A minibinder on the surface of an Escherichia AraC family regulator

The binder covers a stretch of strands on its target, an AraC family transcriptional regulator from Escherichia, along with neighboring loops and helices. All structures here are models, and all binding outcomes are computed from them, not measured.

Target: MTKTQAKLLIYKANKFMQKLDGIDSFSITLLYDNSSLMRKEFHQTHNIDCLNDRLFLPHPVNINLLISQIVTLSGTAECFRCWLIYEGKVKIVINGNNFTSFAQSIFREQGTYDLTLFFDITRRVIVVCDNEYDIDIYTTTY

Starting binder: MRLEDLSSDELLELIREFIAEGGDRSDPRFVAAASFLLFRQSPEFVARFQRVKERMSRNGDTISAAFKIERIYRRFKK

The two are predicted to dock like this:
């Protein structure tokens, strides 16, 4: 990835985050080398056959139910800290005061329910997959 | 080893890893691996795979895309 591509990606990540609600602060780290991520551990645990805690929600989605399931599975509080990987190359660490508002806003701005969140306090990762007919929610402890 | 010699399971794993890592989907190696996999699969798989690719350009999460591709493969593989 070039320096110009990196600057554009950081700019996009910043613009995306500025549109979200329920956030106190966020930090953006460009991932020059993927070895510094939890991705190696997540990659080793992403085998669908090993994930026993998947849930299915049919479309059209009840957004309140979806967020409730994310809260239950992650163990997050209203005041939360999580991180995500933006476009596979940028780590965004998020501190917020209203997880429900944050989740509603992220789904609004994305236009889909696709979302992966890492919760270091509870050591849980939640993967939400927005499929054609339903939503899958996968979770594991890391 | 040549991509054409890989099984569908092996091709899928390469594609999932590439997508999860945020690889450039115009990369010739990805295009070739996807082409070999898609050639072997049903029209239903091909259509669903294409939809996952299109939606990736509209959101920042690559991990969910990798999971969706595996689910589609498990349901529709030949």
């Amino acid at each position: 990835m070039t320096k110009t591509q990196a600057k554009l990606l950081i700019y996009k990540a910043n613009k995306f985050m500025q549109k979200l609600d329920g956030i106190d602060s966020f930090s953006i780290t460009l991932l020059y080398d993927n070895s510094s991520l939890m991705r190696k551990e997540f990659h080793q645990t992403h085998n669908i056959d090993c994930l026993n805690d998947r849930l299915f929600l049919p479309h059209p989605v009840n957004i309140n139910l979806l967020i409730s399931q994310i809260v239950t599975l992650s163990g997050t509080a209203e005041c939360f800290r999580c991180w995500l990987i933006y476009e596979g190359k940028v780590k965004i660490v998020i501190n917020g005061n209203n997880f429900t508002s944050f989740a509603q806003s992220i789904f609004r701005e994305q236009g889909t329910y696709d979302l992966t969140l890492f919760f270091d306090i509870t050591r849980r990762v939640i993967v939400v997959c927005d499929n054609e007919y339903d939503i899958d929610i996968y979770t594991t402890t890391y | 080893m040549r991509l054409e010699d890989l099984s569908s399971d092996e091709l899928l794993e390469l594609i999932r890893e590439f997508i999860a890592e945020g690889g450039d989907r115009s990369d010739p190696r990805f295009v070739a691996a996807a082409s070999f996999l898609l050639f072997r699969q049903s029209p239903e798989f091909v259509a669903r795979f294409q939809r996952v690719k299109e939606r990736m350009s509209r959101n920042g999460d690559t991990i969910s895309a990798a999971f969706k591709i595996e689910r589609i493969y498990r349901r529709f593989k030949k």

Each variant is built on and compared with the best design so far, initially the starting binder. Substituted residues are the binder's, and the partners they touch are the target's.

What does valine in place of Lys68 do? This fourth-helix lysine forms a salt bridge with Asp114, packs against Cys129 and Asn131, and hydrogen-bonds to the Asp130 backbone. Computed binding falls steeply. No reliable pose emerges, probably because valine lacks both reach and charge.

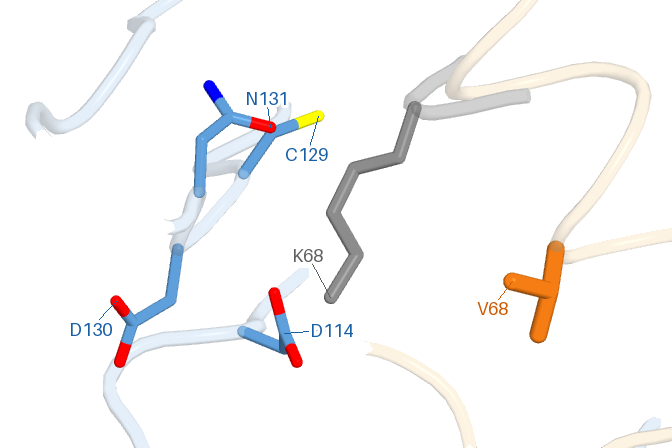
Valine at 68 on the earlier pose near Asp114, Cys129 and Asp130, with the old side chain gray, the new orange and target residues blue. The close-ups each come from a single predicted structure, whose polar contacts are dashed; some don't hold up in repeat predictions, and the text doesn't count them.

How does the longer leucine fare in place of Lys68, with those same partners? It is predicted to impair binding severely, again leaving the pose uncertain. Extra hydrocarbon apparently cannot replace the charged amine, so lysine stays.

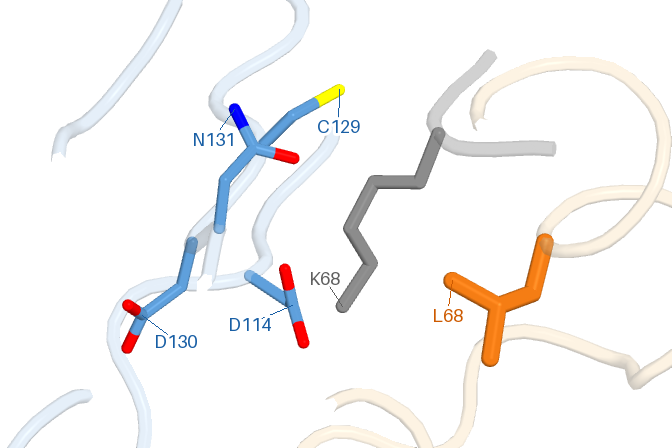
Leucine at 68 on the earlier pose, near Asp114, Cys129 and Asp130.

What about tryptophan in place of Arg74, which pairs with Asp49 farther along that helix? Computed binding goes down. Tryptophan finds no lasting partner and the binder shifts, losing hydrogen bonds to His46, Asp114 and Glu87, while its Arg75 picks up Asp134 and Asp136. The original salt bridge may help fix the pose.

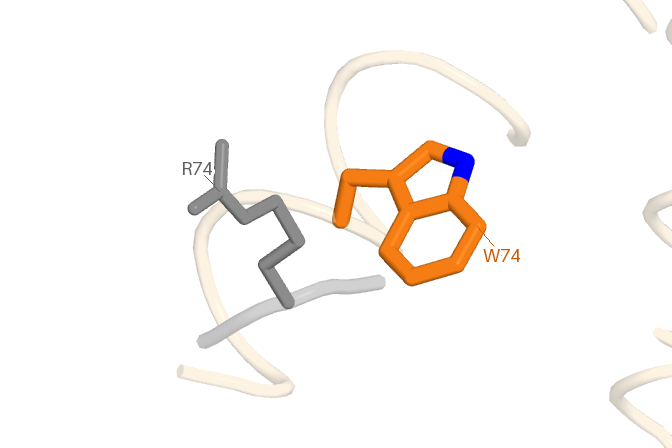
Tryptophan in place of Arg74, with the old binder overlaid on the new pose.

In the first helix, Glu13 only grazes His43 and His46. What does methionine in its place do? Predicted binding is essentially unchanged. Methionine rests against His46, apparently for little gain, and is not kept.

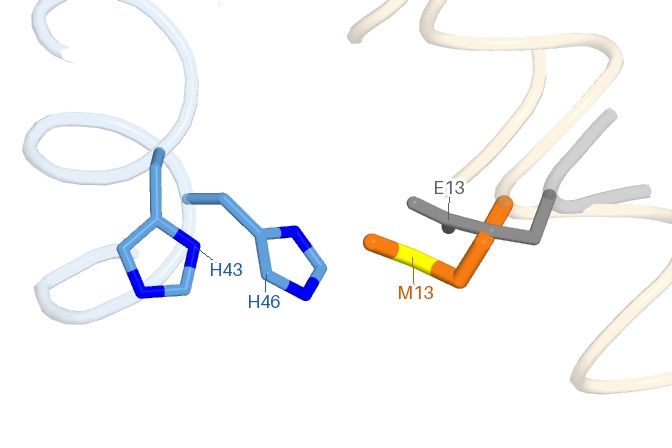
Methionine in place of Glu13, beside His43 and His46.

Nearby, Arg16 hydrogen-bonds to His46. What follows from valine in its place? The substitution is predicted to improve binding and is carried forward. Valine has no persistent contact, but the binder's Glu17 gains a salt bridge with Arg39 and its Glu21 meets Ser35, while its Asn59 loses a hydrogen bond to Asp114. The benefit may be indirect, through how the first helix settles.

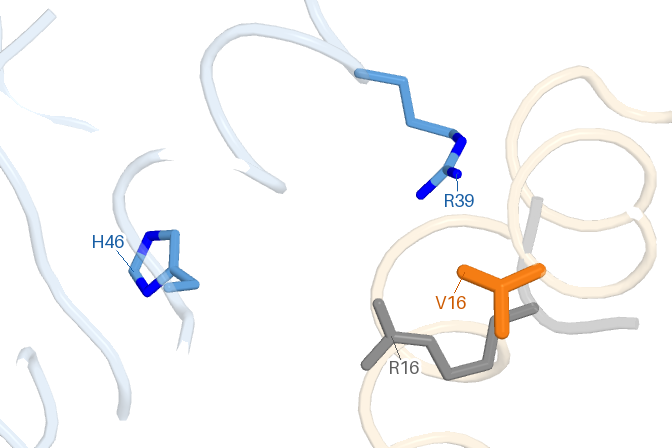
Valine in place of Arg16, with Arg39 and His46.

Asn59, in the third helix, now has no regular partner. How does aspartate do in its place? Computed binding holds level, so asparagine remains. Aspartate touches Gln110 and hydrogen-bonds to Thr112, but repulsion from nearby Asp114 may cancel the gain.

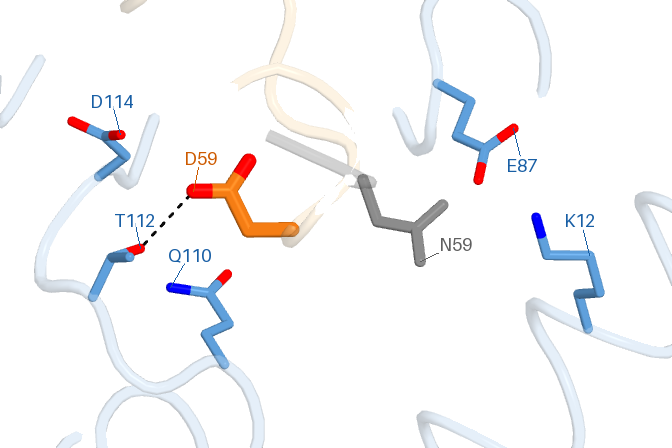
Aspartate in place of Asn59, near Gln110, Thr112 and Asp114.

Arg71 forms salt bridges from the fourth helix to Asp134 and Asp136. What happens with methionine in its place? The prediction hardly moves, and arginine is retained. Methionine lies against Tyr138, and that packing may offset the lost charge pairing.

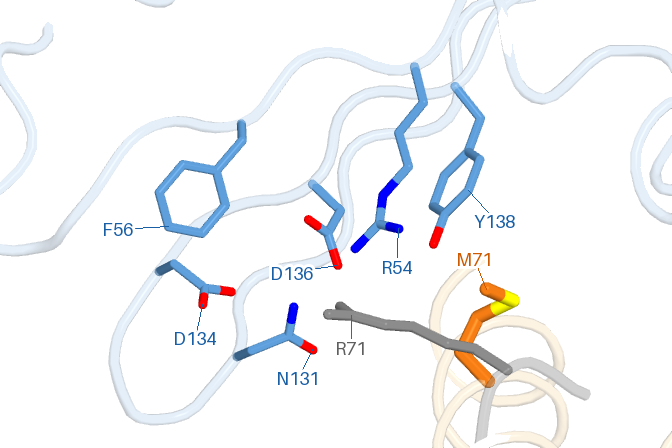
Methionine in place of Arg71, near Asp134, Asp136 and Tyr138.

What comes of leucine in place of Ala20, a first-helix residue that just brushes Gly88? Computed binding goes up, making this the best design so far. Leucine reaches Phe42, and covering that aromatic ring with a nonpolar side chain plausibly helps. The binder's Glu21 also trades Ser35 for a backbone hydrogen bond to Lys89.

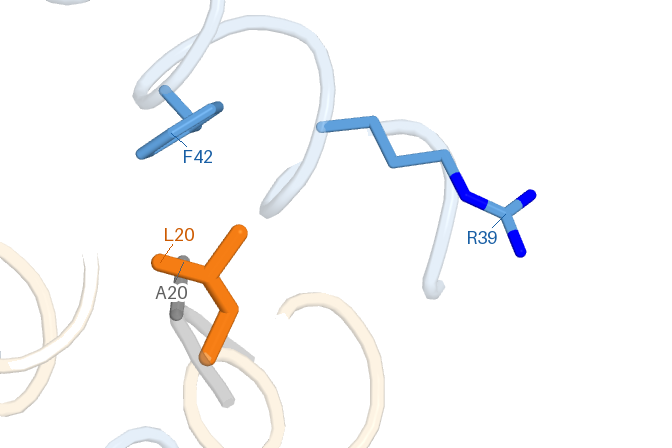
Leucine in place of Ala20, beside Arg39 and Phe42.

And valine in place of Ala34, which sits in the second helix without a steady target contact? Predicted binding stays about where it was. Valine does not engage the target either, and it is left out.

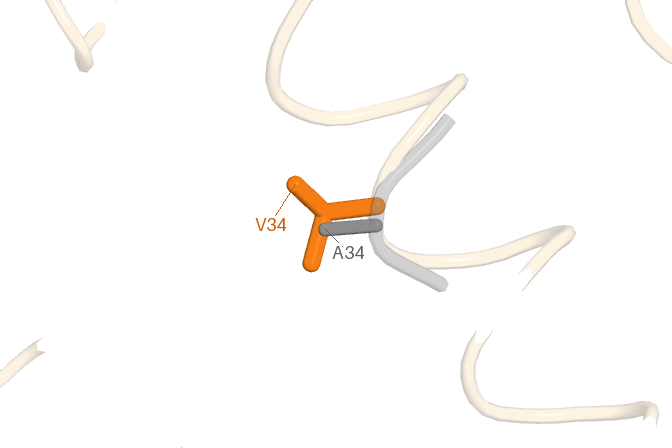
Valine in place of Ala34, with no target residue close by.

Phe67, in the fourth helix, nestles among Phe42, Thr45, His46, Ile48, Val127, Cys129 and Tyr138. What does serine in its place do? It is predicted to impair binding greatly, and the model cannot place the binder with confidence. A small polar side chain presumably leaves this largely hydrophobic pocket unfilled.

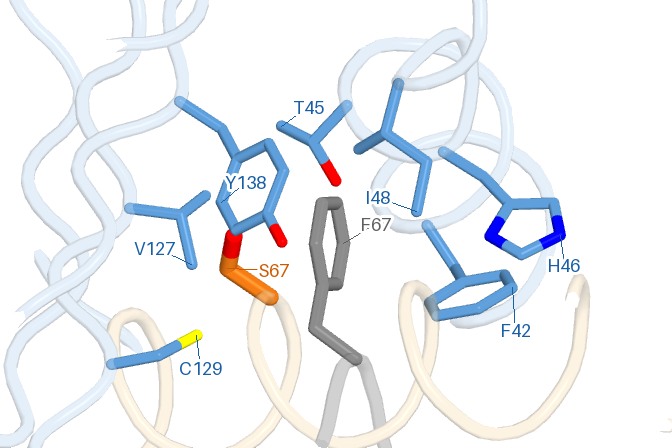
Serine at 67 on the earlier pose, among Phe42, Ile48, Val127, Cys129 and Tyr138.

Gly60, in the loop before the fourth helix, shares a backbone hydrogen bond with Glu87. What is the effect of valine in its place? Computed binding is much the same, so glycine stays. Valine preserves that bond, adds another to Gln110, and touches the target's Phe16 and Tyr86. The contacts do not explain why this brings no gain.

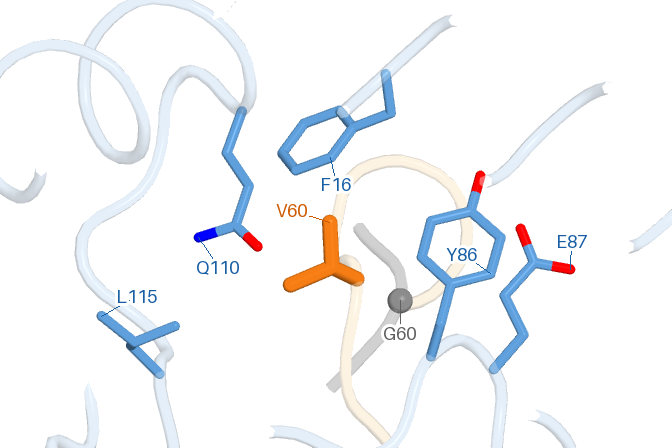
Valine in place of Gly60, near the target's Phe16, Tyr86, Glu87 and Gln110.

What of aspartate in place of Leu20, the residue lying against Phe42? Computed binding declines. Aspartate forms a salt bridge with Arg39, but the Phe42 contact goes, and the binder's Phe67 loses His46 and Cys129. Set beside alanine and leucine, this suggests that nonpolar bulk serves better here than charge.

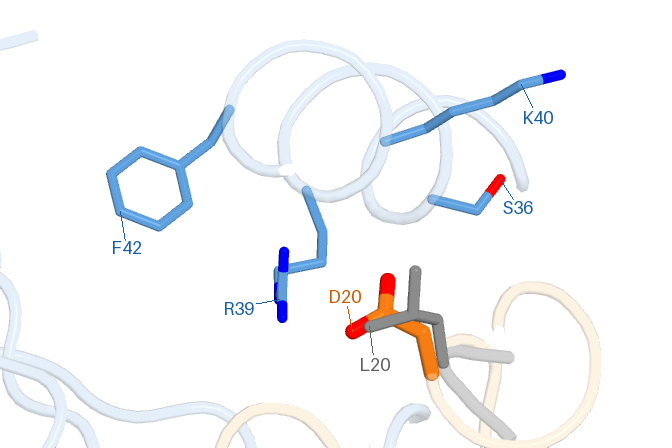
Aspartate in place of Leu20, with Arg39 and Phe42.

The loop residue Asp61 packs against Leu115 and Thr116, hydrogen-bonding to the latter's side chain and backbone. What does the similarly sized asparagine do in its place? Predicted binding drops sharply. Asparagine turns to the Asp114 backbone, and the binder's Gly60 loses its bond to Glu87. The carboxylate likely positions the whole loop, accepting hydrogen bonds in a way an amide cannot match.

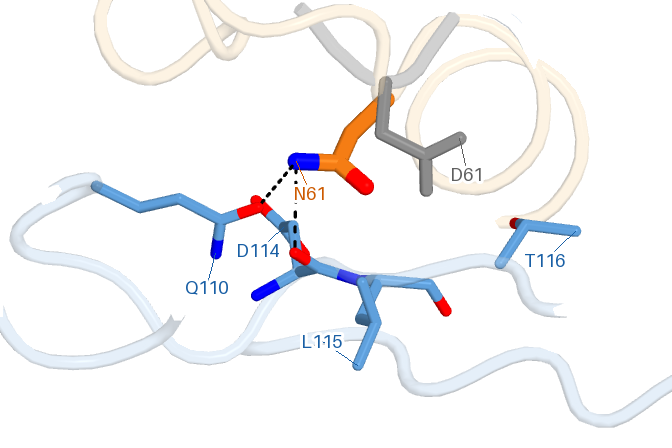
Asparagine in place of Asp61, near Asp114, Leu115 and Thr116.

Early in the fourth helix, Ile63 sits on Thr116, Phe118 and Val127. How does its isomer leucine perform in its place? The substitution is predicted to impair binding. Leucine keeps Thr116 and Val127 but leaves Phe118 for Met38, Glu41 and Phe42, and the binder's Thr62 comes off Glu87. Branching seems to matter as well as hydrophobicity.

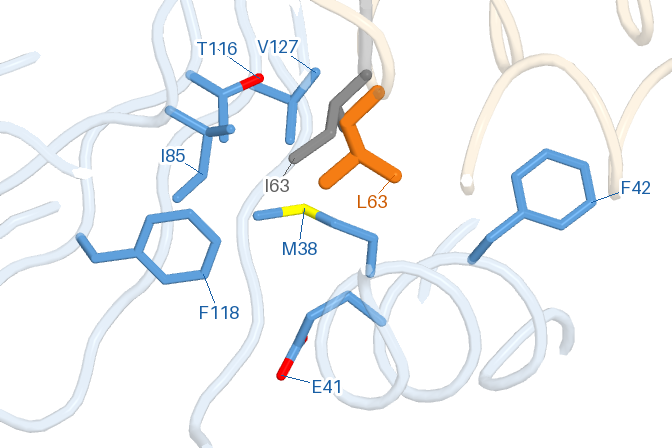
Leucine in place of Ile63, among Met38, Phe42, Thr116, Phe118 and Val127.

Next door, Ser64 lightly touches Asp114 through Thr116 and Val127 through Cys129. What results from phenylalanine in its place? Computed binding plunges, with no dependable pose. Those faint contacts probably mark a narrow gap that cannot hold a ring.

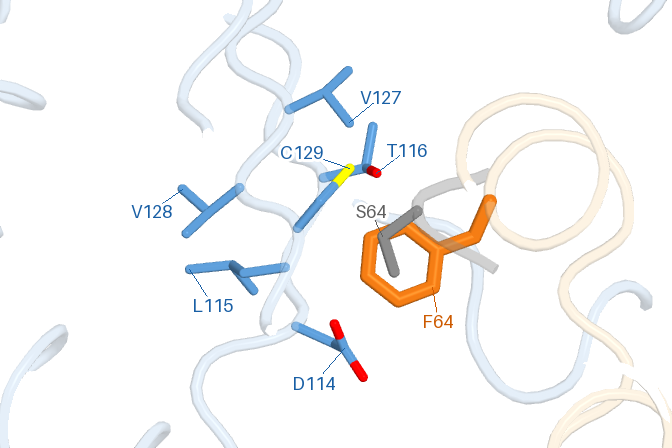
Phenylalanine at 64 on the earlier pose, near Asp114, Thr116, Val127 and Cys129.

What happens with arginine back in place of Val16, together with serine in place of Arg55? Val16 by now touches Phe42, while Arg55, in the third helix, packs against Thr112 and forms a salt bridge with Asp130. The pair is predicted to improve binding, and both are kept. Neither new residue holds a steady contact, though the binder's Ser64 gains Asp114 and its Phe67 trades Phe42 for Leu51. The contacts offer no clear explanation, and neither substitution can be credited alone.

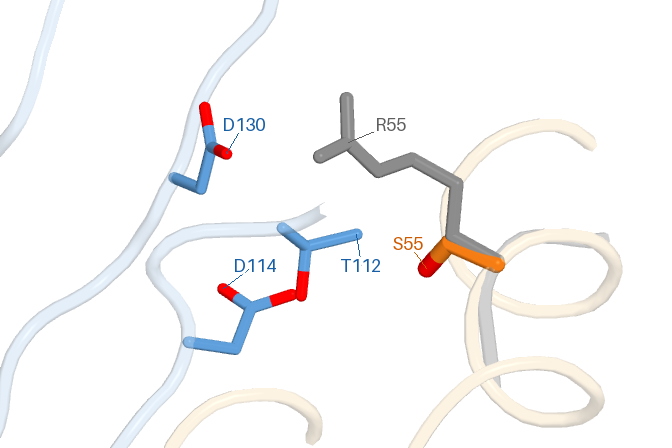
Serine in place of Arg55, part of the paired substitution, near Thr112, Asp114 and Asp130.

What about leucine in place of Lys68 along with lysine in place of Arg74? Lys68 still engages Asp114, Cys129 and Asp130, and Arg74 reaches Asn47 and Asp49. Computed binding goes far down, and no trustworthy pose is found. Leucine at 68 did the same by itself earlier, so it is the likely cause, and the effect of lysine at 74 remains unknown.

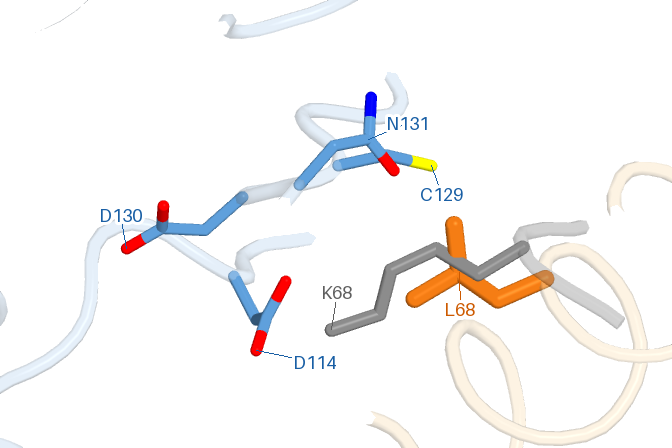
Leucine at 68, part of the paired substitution, on the earlier pose near Asp114, Cys129 and Asp130.

Asn59 now touches Gln110 and hydrogen-bonds to Asp114. What does serine do in its place? Computed binding rises, and the substitution is adopted. Serine keeps Gln110, while the binder's Ser55 takes over the hydrogen bond to Asp114. A smaller, uncharged residue may let the third helix settle against this acidic spot.

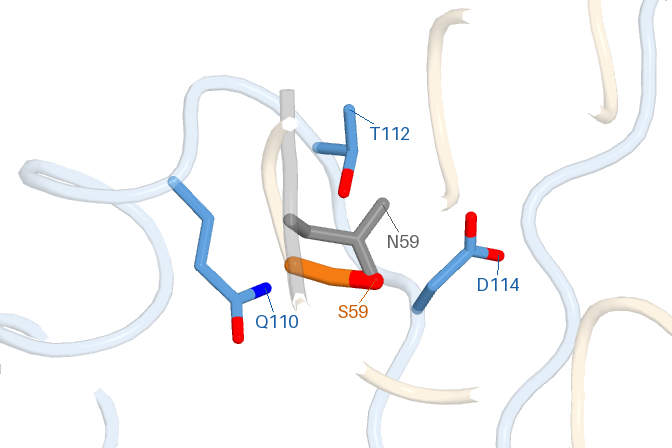
Serine in place of Asn59, near Gln110, Thr112 and Asp114.

That variant is the best overall, with a confidently modeled interface and predicted binding far above the start. It differs by leucine at 20 and serines at 55 and 59.

Final binder: MRLEDLSSDELLELIREFILEGGDRSDPRFVAAASFLLFRQSPEFVARFQRVKESMSRSGDTISAAFKIERIYRRFKK

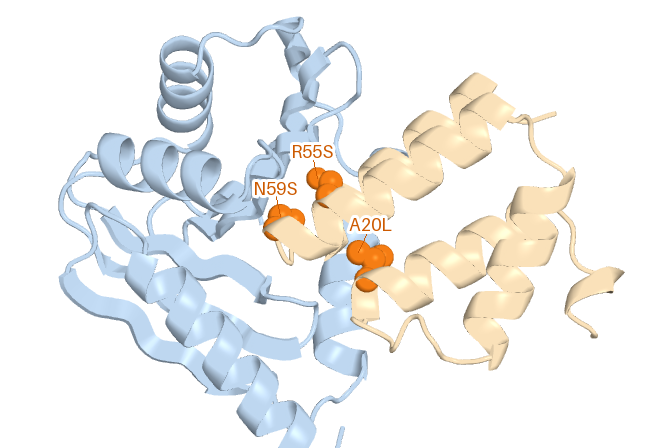
The whole final complex, with the target pale blue, the binder pale orange and side chains that differ from the start as orange spheres.

The predictions favor an interface carried by the binder's fourth helix and the loop before it. They call for a large hydrophobic residue like Phe67 against the target's Ile48, Val127, Cys129 and Tyr138, isoleucine at 63 against Phe118, and a small residue at 64. The binder's Asp61 should meet Thr116, while its Lys68 and Arg74 supply positive charge to Asp114 and Asp49. Around this core, the models prefer leucine at 20 and small polar residues at 55 and 59, though serine at 55 arrived only in a pair. Binder positions 13, 34, 60 and 71 tolerate the substitutions tried, and the preference at 16 is unsettled. The predictions argue against aspartate at 20, asparagine at 61, leucine at 63, bulk at 64, a small polar residue at 67, and nonpolar replacements for the charges at 68 and 74.